# Designing a nanobody against a DUF3592 protein

A glutamate on a β-strand of the target offers a binder two things: a negative charge and a backbone available for hydrogen bonding. The target is a DUF3592 domain-containing protein from Edaphobacter sp., possibly a single domain of it, and the binder is a nanobody.

Target sequence: MAGLVLDVLIEYLCRGITLMIRSIRSMKWPTTNAKVTGSERTSFACEVARISFSYKVADILYEGKQVVPFWSRNSAEQYVRFREPGTTVMVRVNPEDPGKSFLLDRVVSPGAGR

Starting nanobody: QVQLVESGGGSVQAGGSLRLSCAASGNISSINTMGWFRQAPGKEREGVAALRLSNGYPYYADSVKGRFTVSLDNAKNTVYLQMNSLKPEDTALYYCAARKPPYGSPILSPSSYDYWGQGTQVTVSA

Structure prediction before any mutation:
């Protein structure tokens, strides 16, 4: 029991720190709209939402992915539910490497995929 | 690694339809996207359509939107390209391709794909 709770905590913190570092590294990148192409919840040590999205830079279509950790299944399910494929979201895109992106938490058109 | 086998090519008159199939075998769990590319004589290979394997989400080149449909049969590990309202300019050698993670590469660029089939000829006569 204690070992399982510790595994969940470590996984949650590691993924959260990874996201924080990526958020800081991307702070100066310009934003653009992206379309969610995949939205799944998985349960390993902790709950995670896996969001895939597509965006265009200079008429070239790119795809990005972000893994967001959650402590509870309900929170992860809610995050995924509001980001169905087709939903418009905002992302930051590296202007020097358009294949690198960071998903912002804001949903631009939450009703697009319902 | 991953082997891709296309089928369904042939000759058809303009306005006709064809359905291409691409069967994937080998280490299927290593790929995340399958796509269709085509190369007409004297032209560069171009992306036509692609499909995200985890959920079947499709991507299309603007030139084929509304006419072509890509779909997935998970049970057979087979991707289809339904081509309707065919035009003579759709004449080309059509290739199936697959790519591995990571994300961040252009979806309809030939350089983003790791595995390729041998190609199947589609000929559309006026």
């Amino acid at each position: 029991m204690a070992g399982l709770v510790l595994d969940v905590l470590i996984e949650y913190l590691c993924r959260g720190i990874t996201l924080m570092i990526r958020s800081i590294r991307s702070m100066k990148w310009p934003t653009t709209n992206a379309k969610v192409t995949g939205s799944e919840r998985t349960s390993f040590a902790c709950e995670v939402a896996r969001i895939s999205f597509s965006y265009k830079v200079a008429d070239i279509l790119y795809e990005g992915k972000q893994v967001v950790p959650f402590w509870s299944r309900n929170s992860a399910e809610q995050y995924v539910r509001f980001r169905e494929p087709g939903t418009t979201v905002m992302v930051r895109v590296n202007p020097e490497d358009p294949g690198k992106s960071f998903l912002l938490d804001r949903v631009v058109s939450p009703g697009a995929g319902r | 690694q991953v082997q891709l086998v296309e089928s369904g090519g042939g000759s058809v008159q303009a306005g006709g339809s064809l359905r291409l199939s691409c069967a994937a075998s080998g280490n299927i769990s290593s790929i995340n996207t399958m796509g269709w590319f085509r190369q007409a004589p004297g032209k560069e290979r171009e992306g036509v359509a692609a499909l995200r394997l985890s959920n079947g989400y499709p991507y299309y080149a603007d030139s084929v939107k509304g006419r072509f449909t890509v779909s997935l049969d998970n049970a057979k590990n087979t991707v289809y390209l339904q081509m309707n309202s065919l035009k003579p300019e759709d004449t080309a050698l059509y290739y199936c391709a697959a790519r591995k993670p990571p994300y961040g590469s252009p979806i309809l660029s030939p350089s983003s794909y790791d595995y390729w089939g041998q190609g199947t000829q589609v000929t559309v006569s006026a």

Every structure and binding outcome here comes from computation, not experiment. Residues are numbered sequentially along each chain, without an antibody numbering scheme.

The glutamate is target E63. At the start, the binder's CDR2 reaches it and target T37 and E40, while CDR3 lies along target I60 to K65. All mutations are in the binder, and each design is made from, and compared with, the best so far: the incumbent.

## 1. N55Q

Q: Is this binder predicted to be improved by N55Q?

A: It appears not; predicted binding worsens sharply. N55, in CDR2, hydrogen-bonds to the backbone of target T37. With glutamine, no reliable binding pose emerges. The amide is the same but sits one carbon farther out, so reach probably matters here.

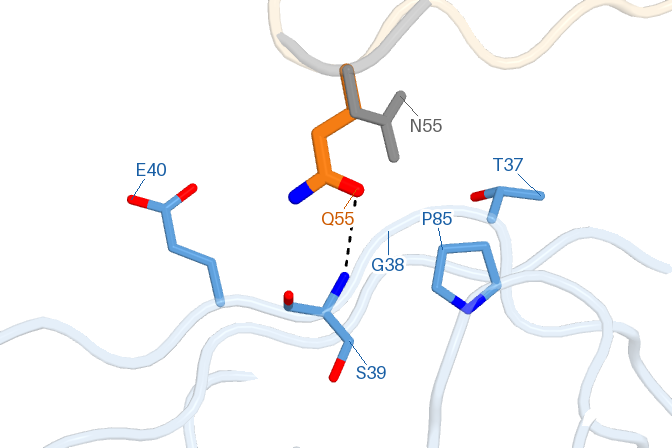
N55Q near target T37, E40 and P85, with the old side chain gray, the new one orange and target residues blue. Here and below, any dashes link polar atoms that lie close in one sampled model; the text goes by what most predictions agree on, which may be fewer bonds.

## 2. Y59F

Q: Is predicted binding preserved, improved, or reduced following Y59F?

A: Improved, and this design becomes the incumbent. Y59, in CDR2, hydrogen-bonds to target T37 and E63 and packs against T37 and L61. Phenylalanine keeps only the packing, and binder R52 loses its salt bridge to target E40. These losses do not explain the gain; perhaps burying the hydroxyl costs more than its bonds repay.

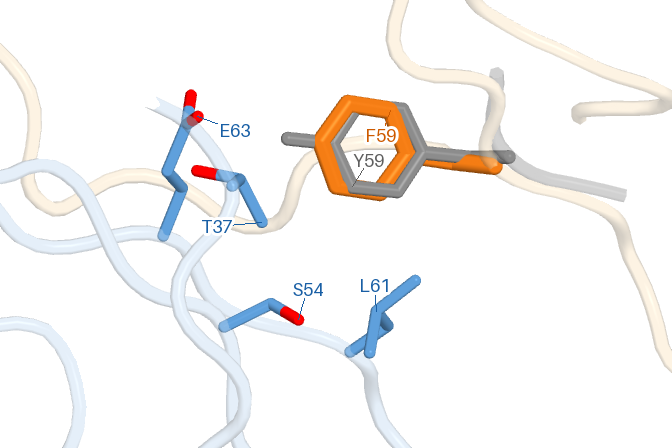
Y59F with target T37, L61 and E63.

## 3. R52V and N55I

Q: Is predicted binding worse or better with R52V and N55I?

A: Much worse. In CDR2, R52 forms a salt bridge with target E63 and a hydrogen bond with target S52, while N55 bonds to the target's T37 backbone. Neither hydrophobic side chain can make such bonds, and the model settles on no dependable pose. Either mutation could be responsible.

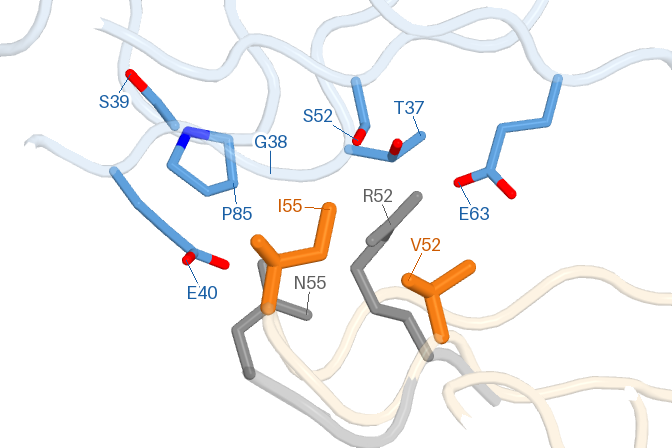
R52V and N55I laid onto the earlier design's pose, near target T37, S52 and E63.

## 4. T33V and G104A

Q: Do T33V and G104A improve the binder in the model?

A: It appears not; predicted binding worsens. Position 33, in CDR1, has no lasting target contact before or after. G104, in CDR3, makes a backbone-to-backbone hydrogen bond with target E63 that alanine lacks, and binder R99 loses its salt bridge to E63. The loop may need glycine's flexibility, though G104A is not tested alone.

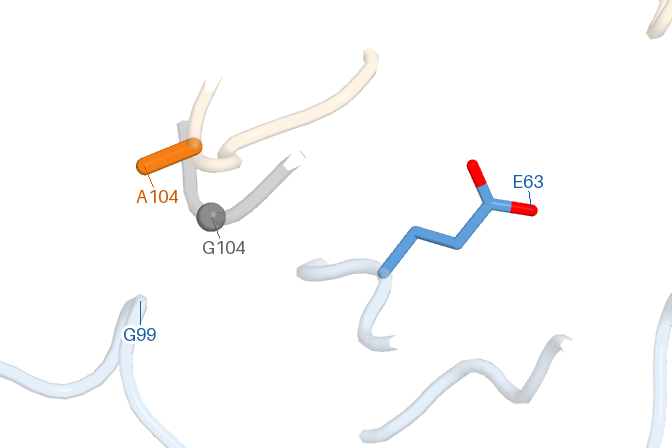
G104A with target E63 and G99.

## 5. R52Q

Q: Is modelled binding preserved, improved, or reduced following R52Q?

A: Greatly reduced. Glutamine exchanges arginine's bonds to target S52 and E63 for neutral hydrogen bonds to T37 and E63. Binder F59 gains packing on target S54, but binder D62 loses a salt bridge to target K56, and binder I107 leaves target Y62. This lone mutation suggests that hydrogen bonds cannot replace arginine's charge and length beside the glutamate.

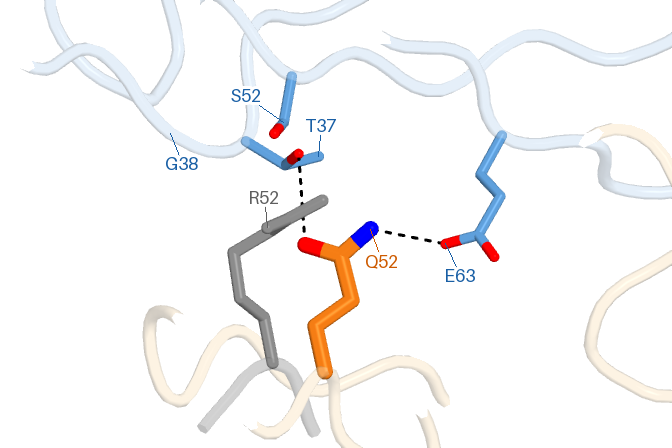
R52Q with target T37, S52 and E63.

## 6. T33I and Y57I

Q: Is binding expected to be worse or better with T33I and Y57I?

A: Far worse. Y57, in CDR2, rests on target T37 and P85; isoleucine reaches only T37. I33 grazes target E63, and binder R99 loses its salt bridge there, although binder Y103 gains packing on target G64. Losing the broad ring and crowding the glutamate are both plausible causes.

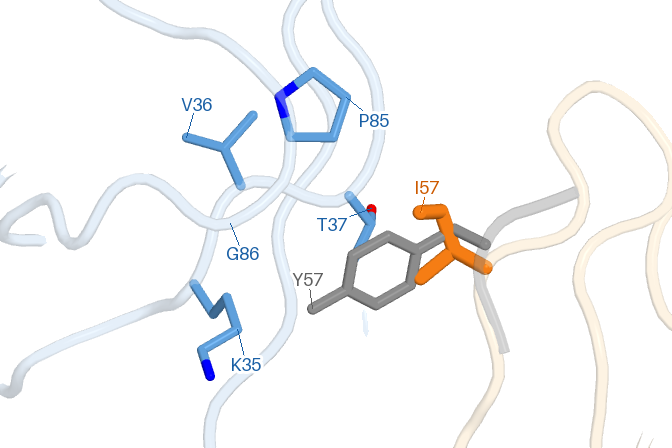
Y57I with target T37, P85 and G86.

## 7. R99Y and I107F

Q: Is the predicted interface improved by R99Y and I107F?

A: It appears not; predicted binding falls steeply. Both lie in CDR3. Tyrosine gives up R99's salt bridge to target E63 and finds no stable contact. F107 keeps isoleucine's backbone bond to target L61 and its packing on L61 and E63, but loses Y62. Binder R52 also releases target S52. New packing by binder F59, Y103 and L108 apparently cannot compensate.

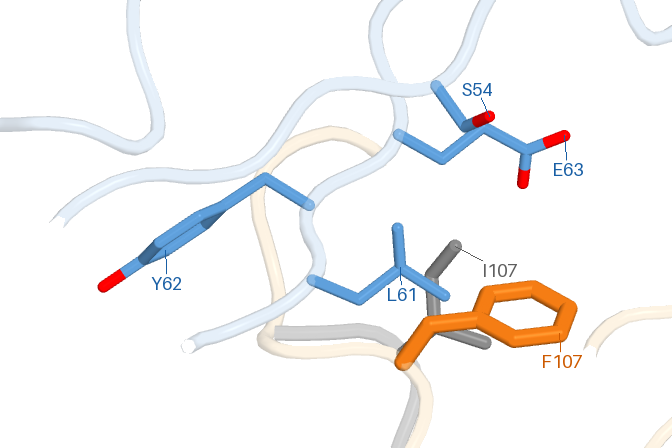
I107F with target L61, Y62 and E63.

## 8. R52Q and N55W

Q: Is computed binding preserved, improved, or reduced following R52Q and N55W?

A: Strongly reduced. Q52 only brushes target S52 and E63, where arginine bonds to both. W55 trades the backbone bond to target T37 for packing on G38, S39 and E40. R52Q is already very costly alone, so tryptophan's own effect is unclear, but it provides no rescue.

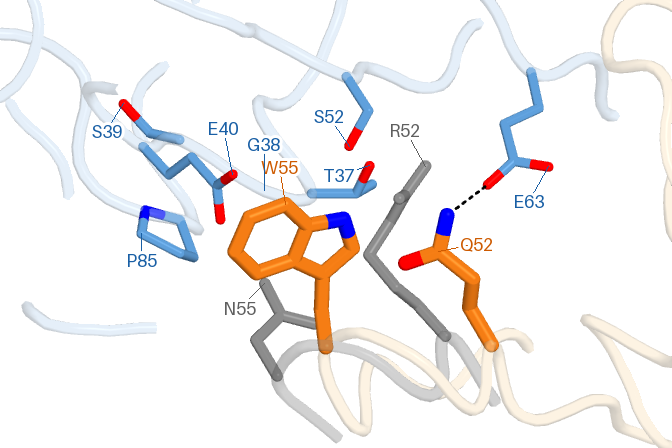
R52Q and N55W with target T37, G38, S39, E40, S52 and E63.

## 9. P106I and I107M

Q: Does the model bind worse or better with P106I and I107M?

A: Much worse. In the incumbent's CDR3, P106 sits against target I60 and Y62, and I107 covers target L61 through E63. The new design has no trustworthy pose. Both replacements are hydrophobic, which suggests that proline's rigidity, isoleucine's branched shape, or both matter beyond greasiness.

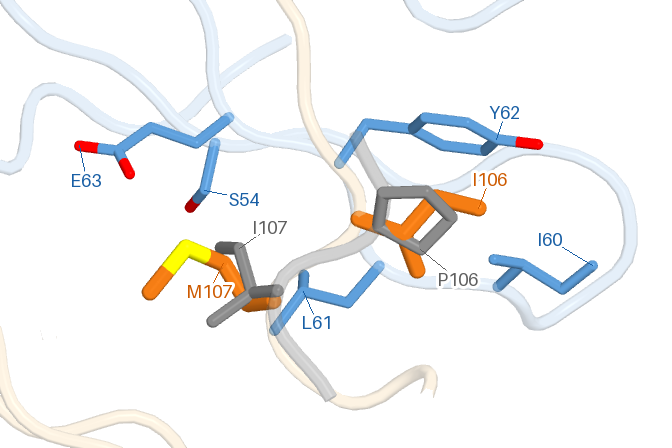
P106I and I107M with target I60, L61, Y62 and E63.

## 10. N32H and S54A

Q: Is this binder predicted to be improved by N32H and S54A?

A: It appears so, and both join Y59F in the new incumbent. In CDR1, N32 has no steady contact, whereas histidine just reaches target E63. In CDR2, alanine gives up serine's faint contact with target E40. Binder R52 gains packing on target T37. The arginine may be better seated, but neither mutation can be credited separately.

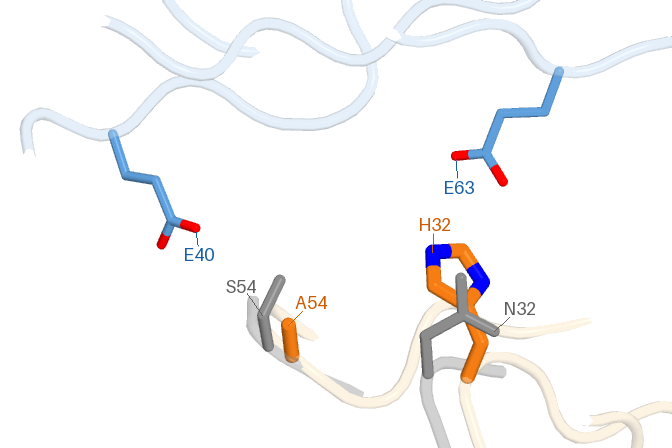
N32H and S54A with target E40 and E63.

## 11. S105Q

Q: Is predicted binding preserved, improved, or reduced following S105Q?

A: Preserved, roughly, so the incumbent stays. S105, in CDR3, skims target Y62; glutamine skims Y62 and E63. Binder Y103 gains packing on target S52, G64 and K65 without a clear benefit. Position 105 seems to have room for a longer polar side chain.

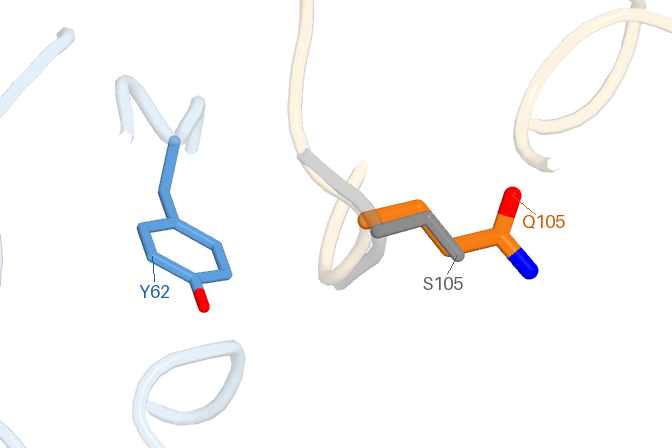
S105Q with target Y62.

## 12. Y57H and I107E

Q: Is modelled binding worse or better with Y57H and I107E?

A: Far worse, and no credible pose remains. Histidine offers target T37 and P85 a smaller, more polar ring. Glutamate would put a negative charge where isoleucine packs against target L61, Y62 and the acidic E63. Repulsion is a plausible cause, though the two effects cannot be separated.

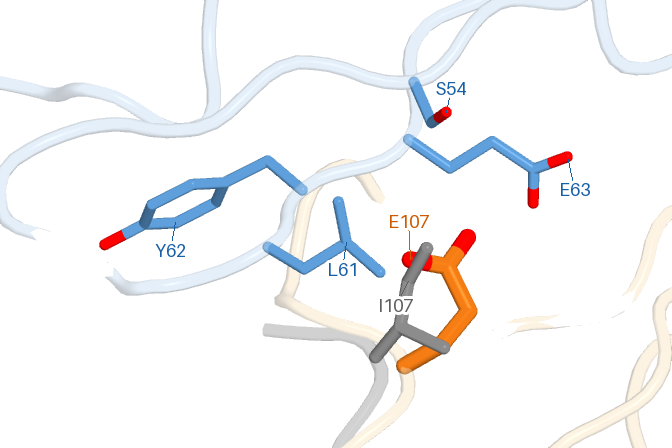
I107E laid onto the earlier design's pose, near target L61, Y62 and E63.

## 13. P102S and L108F

Q: Do P102S and L108F improve predicted binding?

A: It appears so, and the incumbent now takes on both. In CDR3, serine drops proline's slight contact with target E63, while F108, like leucine, only grazes target L61. The gains lie between them: binder Y103 packs on target G64 and K65, and binder G104 recovers its backbone bond to E63. The pair may help the loop settle along the strand.

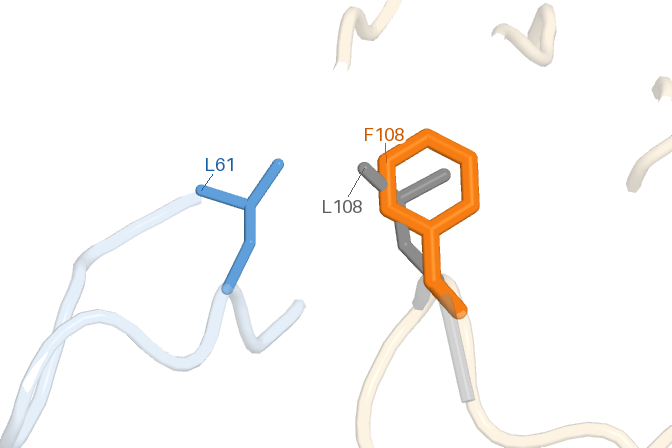
L108F with target L61.

## 14. G104P and I107F

Q: Is binding expected to be preserved, improved, or reduced following G104P and I107F?

A: Reduced. Proline, which has no backbone NH, loses glycine's bond to target E63 and packs on target G99. F107 again misses target Y62. Binder H32 and R52 lose their bonds to E63 too, and R52 leaves target T37. The pair seems to loosen the whole network around the glutamate.

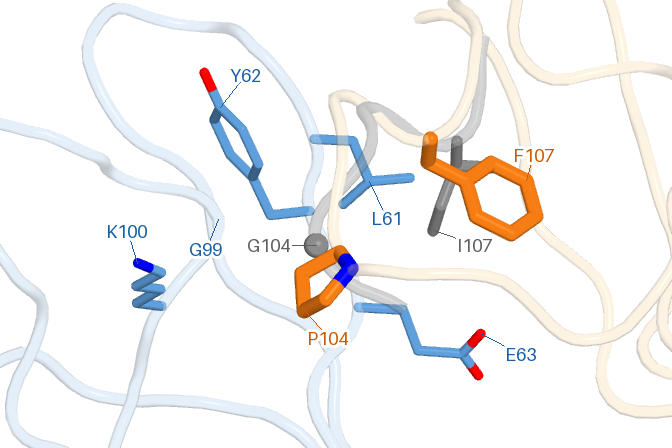
G104P and I107F with target L61, Y62, E63 and G99.

## 15. R52Q and Y57S

Q: Is computed binding worse or better with R52Q and Y57S?

A: Much worse. The incumbent's R52 bridges target E40 and E63, bonds to S52 and packs on T37, while its Y57 covers target T37 and P85. Without the charge and the ring, the pose becomes uncertain. R52Q's earlier cost makes serine's share hard to judge.

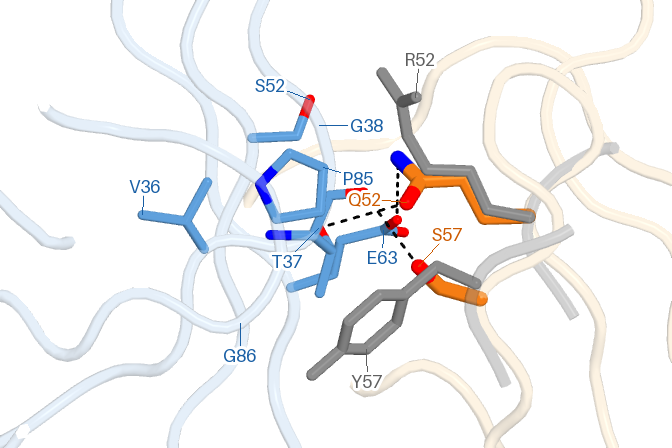
R52Q and Y57S with target T37, S52, E63 and P85.

## 16. I107V and F108L

Q: Is this binder predicted to be improved by I107V and F108L?

A: It appears not; predicted binding hardly changes, and the incumbent stays. Valine keeps the backbone bond to target L61 and the packing on L61, Y62 and E63, probably because it branches like isoleucine. L108 loses the light touch on target L61, and binder R52 gains a bond to the target's T37 backbone.

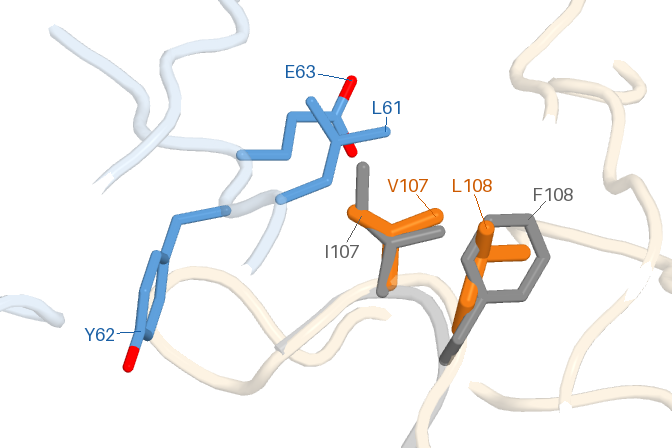
I107V and F108L with target L61, Y62 and E63.

## 17. Y57R and I107S

Q: Is modelled binding preserved, improved, or reduced following Y57R and I107S?

A: Severely reduced, with no convincing pose. A flexible, charged arginine replaces the ring on target T37 and P85, and a small polar serine replaces the isoleucine on target L61 to E63. Both packing patches probably suffer.

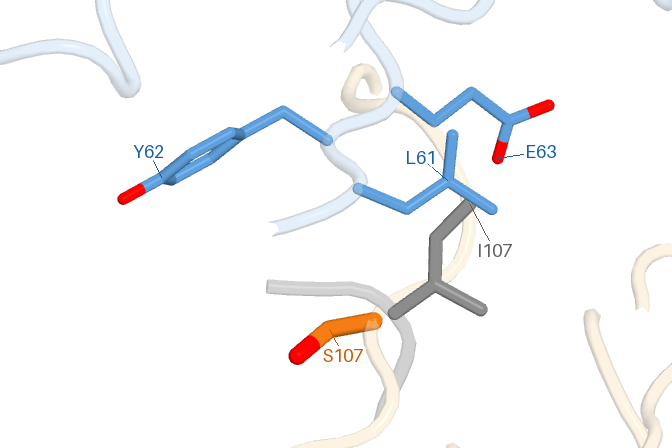
I107S laid onto the earlier design's pose, near target L61, Y62 and E63.

## 18. S105G and F108L

Q: Is predicted binding worse or better with S105G and F108L?

A: Worse. Before and after, position 105 brushes target Y62 and E63, and position 108 brushes target L61. Binder D62 even sheds a like-charge approach to target D59, so the contacts do not explain the decline. F108L is tolerated alongside I107V, which hints at a loop made too flexible by glycine, without proving it.

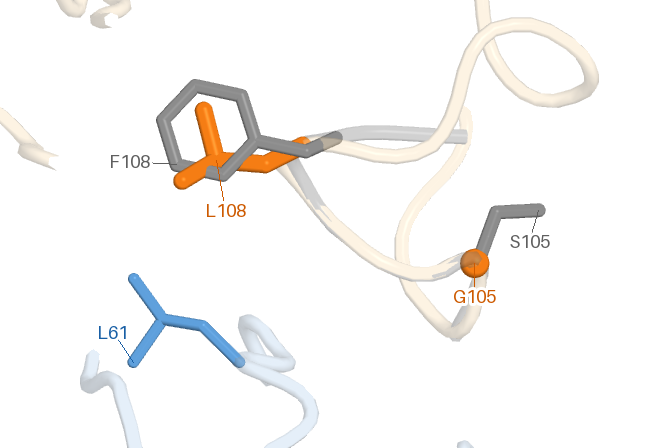
S105G and F108L with target L61.

## 19. N55A and I107L

Q: Does the model improve with N55A and I107L?

A: It appears not; predicted binding worsens greatly. A55 packs on target P85 but lacks asparagine's bond to the T37 backbone. L107 keeps its backbone bond and packing with target L61, yet loses Y62 and E63, perhaps because leucine branches farther out. Binder F59 gains packing on target S54, apparently too little to offset these losses.

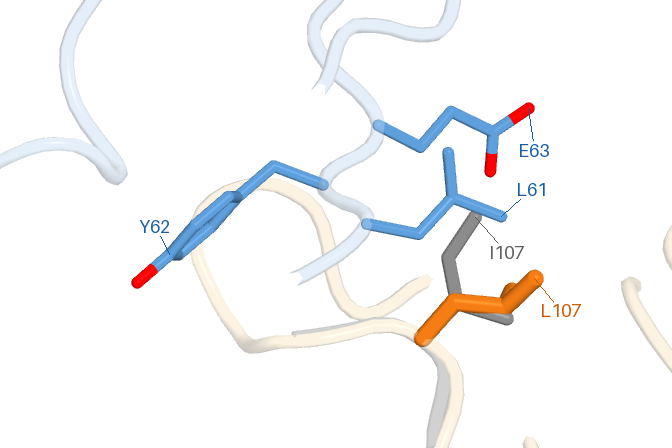
I107L with target L61, Y62 and E63.

## The final design and what the target wants

Design 13 is the best overall. It carries N32H, S54A, Y59F, P102S and L108F, has a confidently modelled interface, and is predicted to bind far better than the start.

Final nanobody: QVQLVESGGGSVQAGGSLRLSCAASGNISSIHTMGWFRQAPGKEREGVAALRLANGYPFYADSVKGRFTVSLDNAKNTVYLQMNSLKPEDTALYYCAARKPSYGSPIFSPSSYDYWGQGTQVTVSA

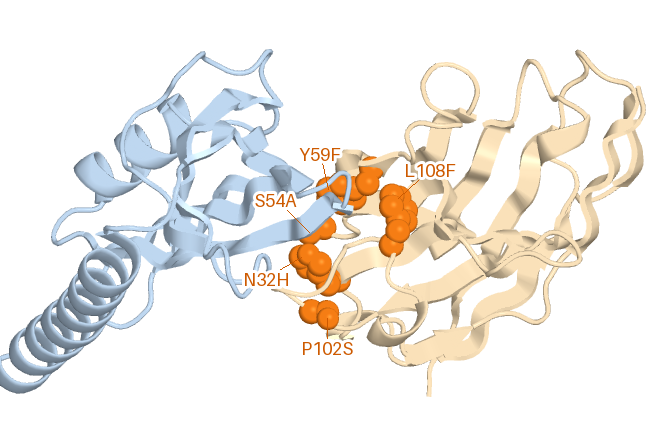
The final complex, with the target pale blue, the binder pale orange and side chains that differ from the start as orange spheres.

The predictions favor a binder organized around target E63. Arginine at binder position 52 pairs with both E63 and E40, binder H32 adds a hydrogen bond to E63, and binder G104 bonds to its backbone.

Around target T37, they favor the short amide of binder N55, a tyrosine at 57 that also covers target P85, and phenylalanine over tyrosine at 59, against target L61. Along the strand from target I60 to K65, they favor keeping binder Y103 and P106, with a β-branched hydrophobic residue, isoleucine or valine, at 107.

The changes to avoid are removing the charge at binder position 52, lengthening N55, and probably replacing Y57 or G104 or putting polar or differently shaped side chains at 107. Those last cautions rest on paired mutations. The predicted gains come from leaving these anchors in place and adjusting their neighbors.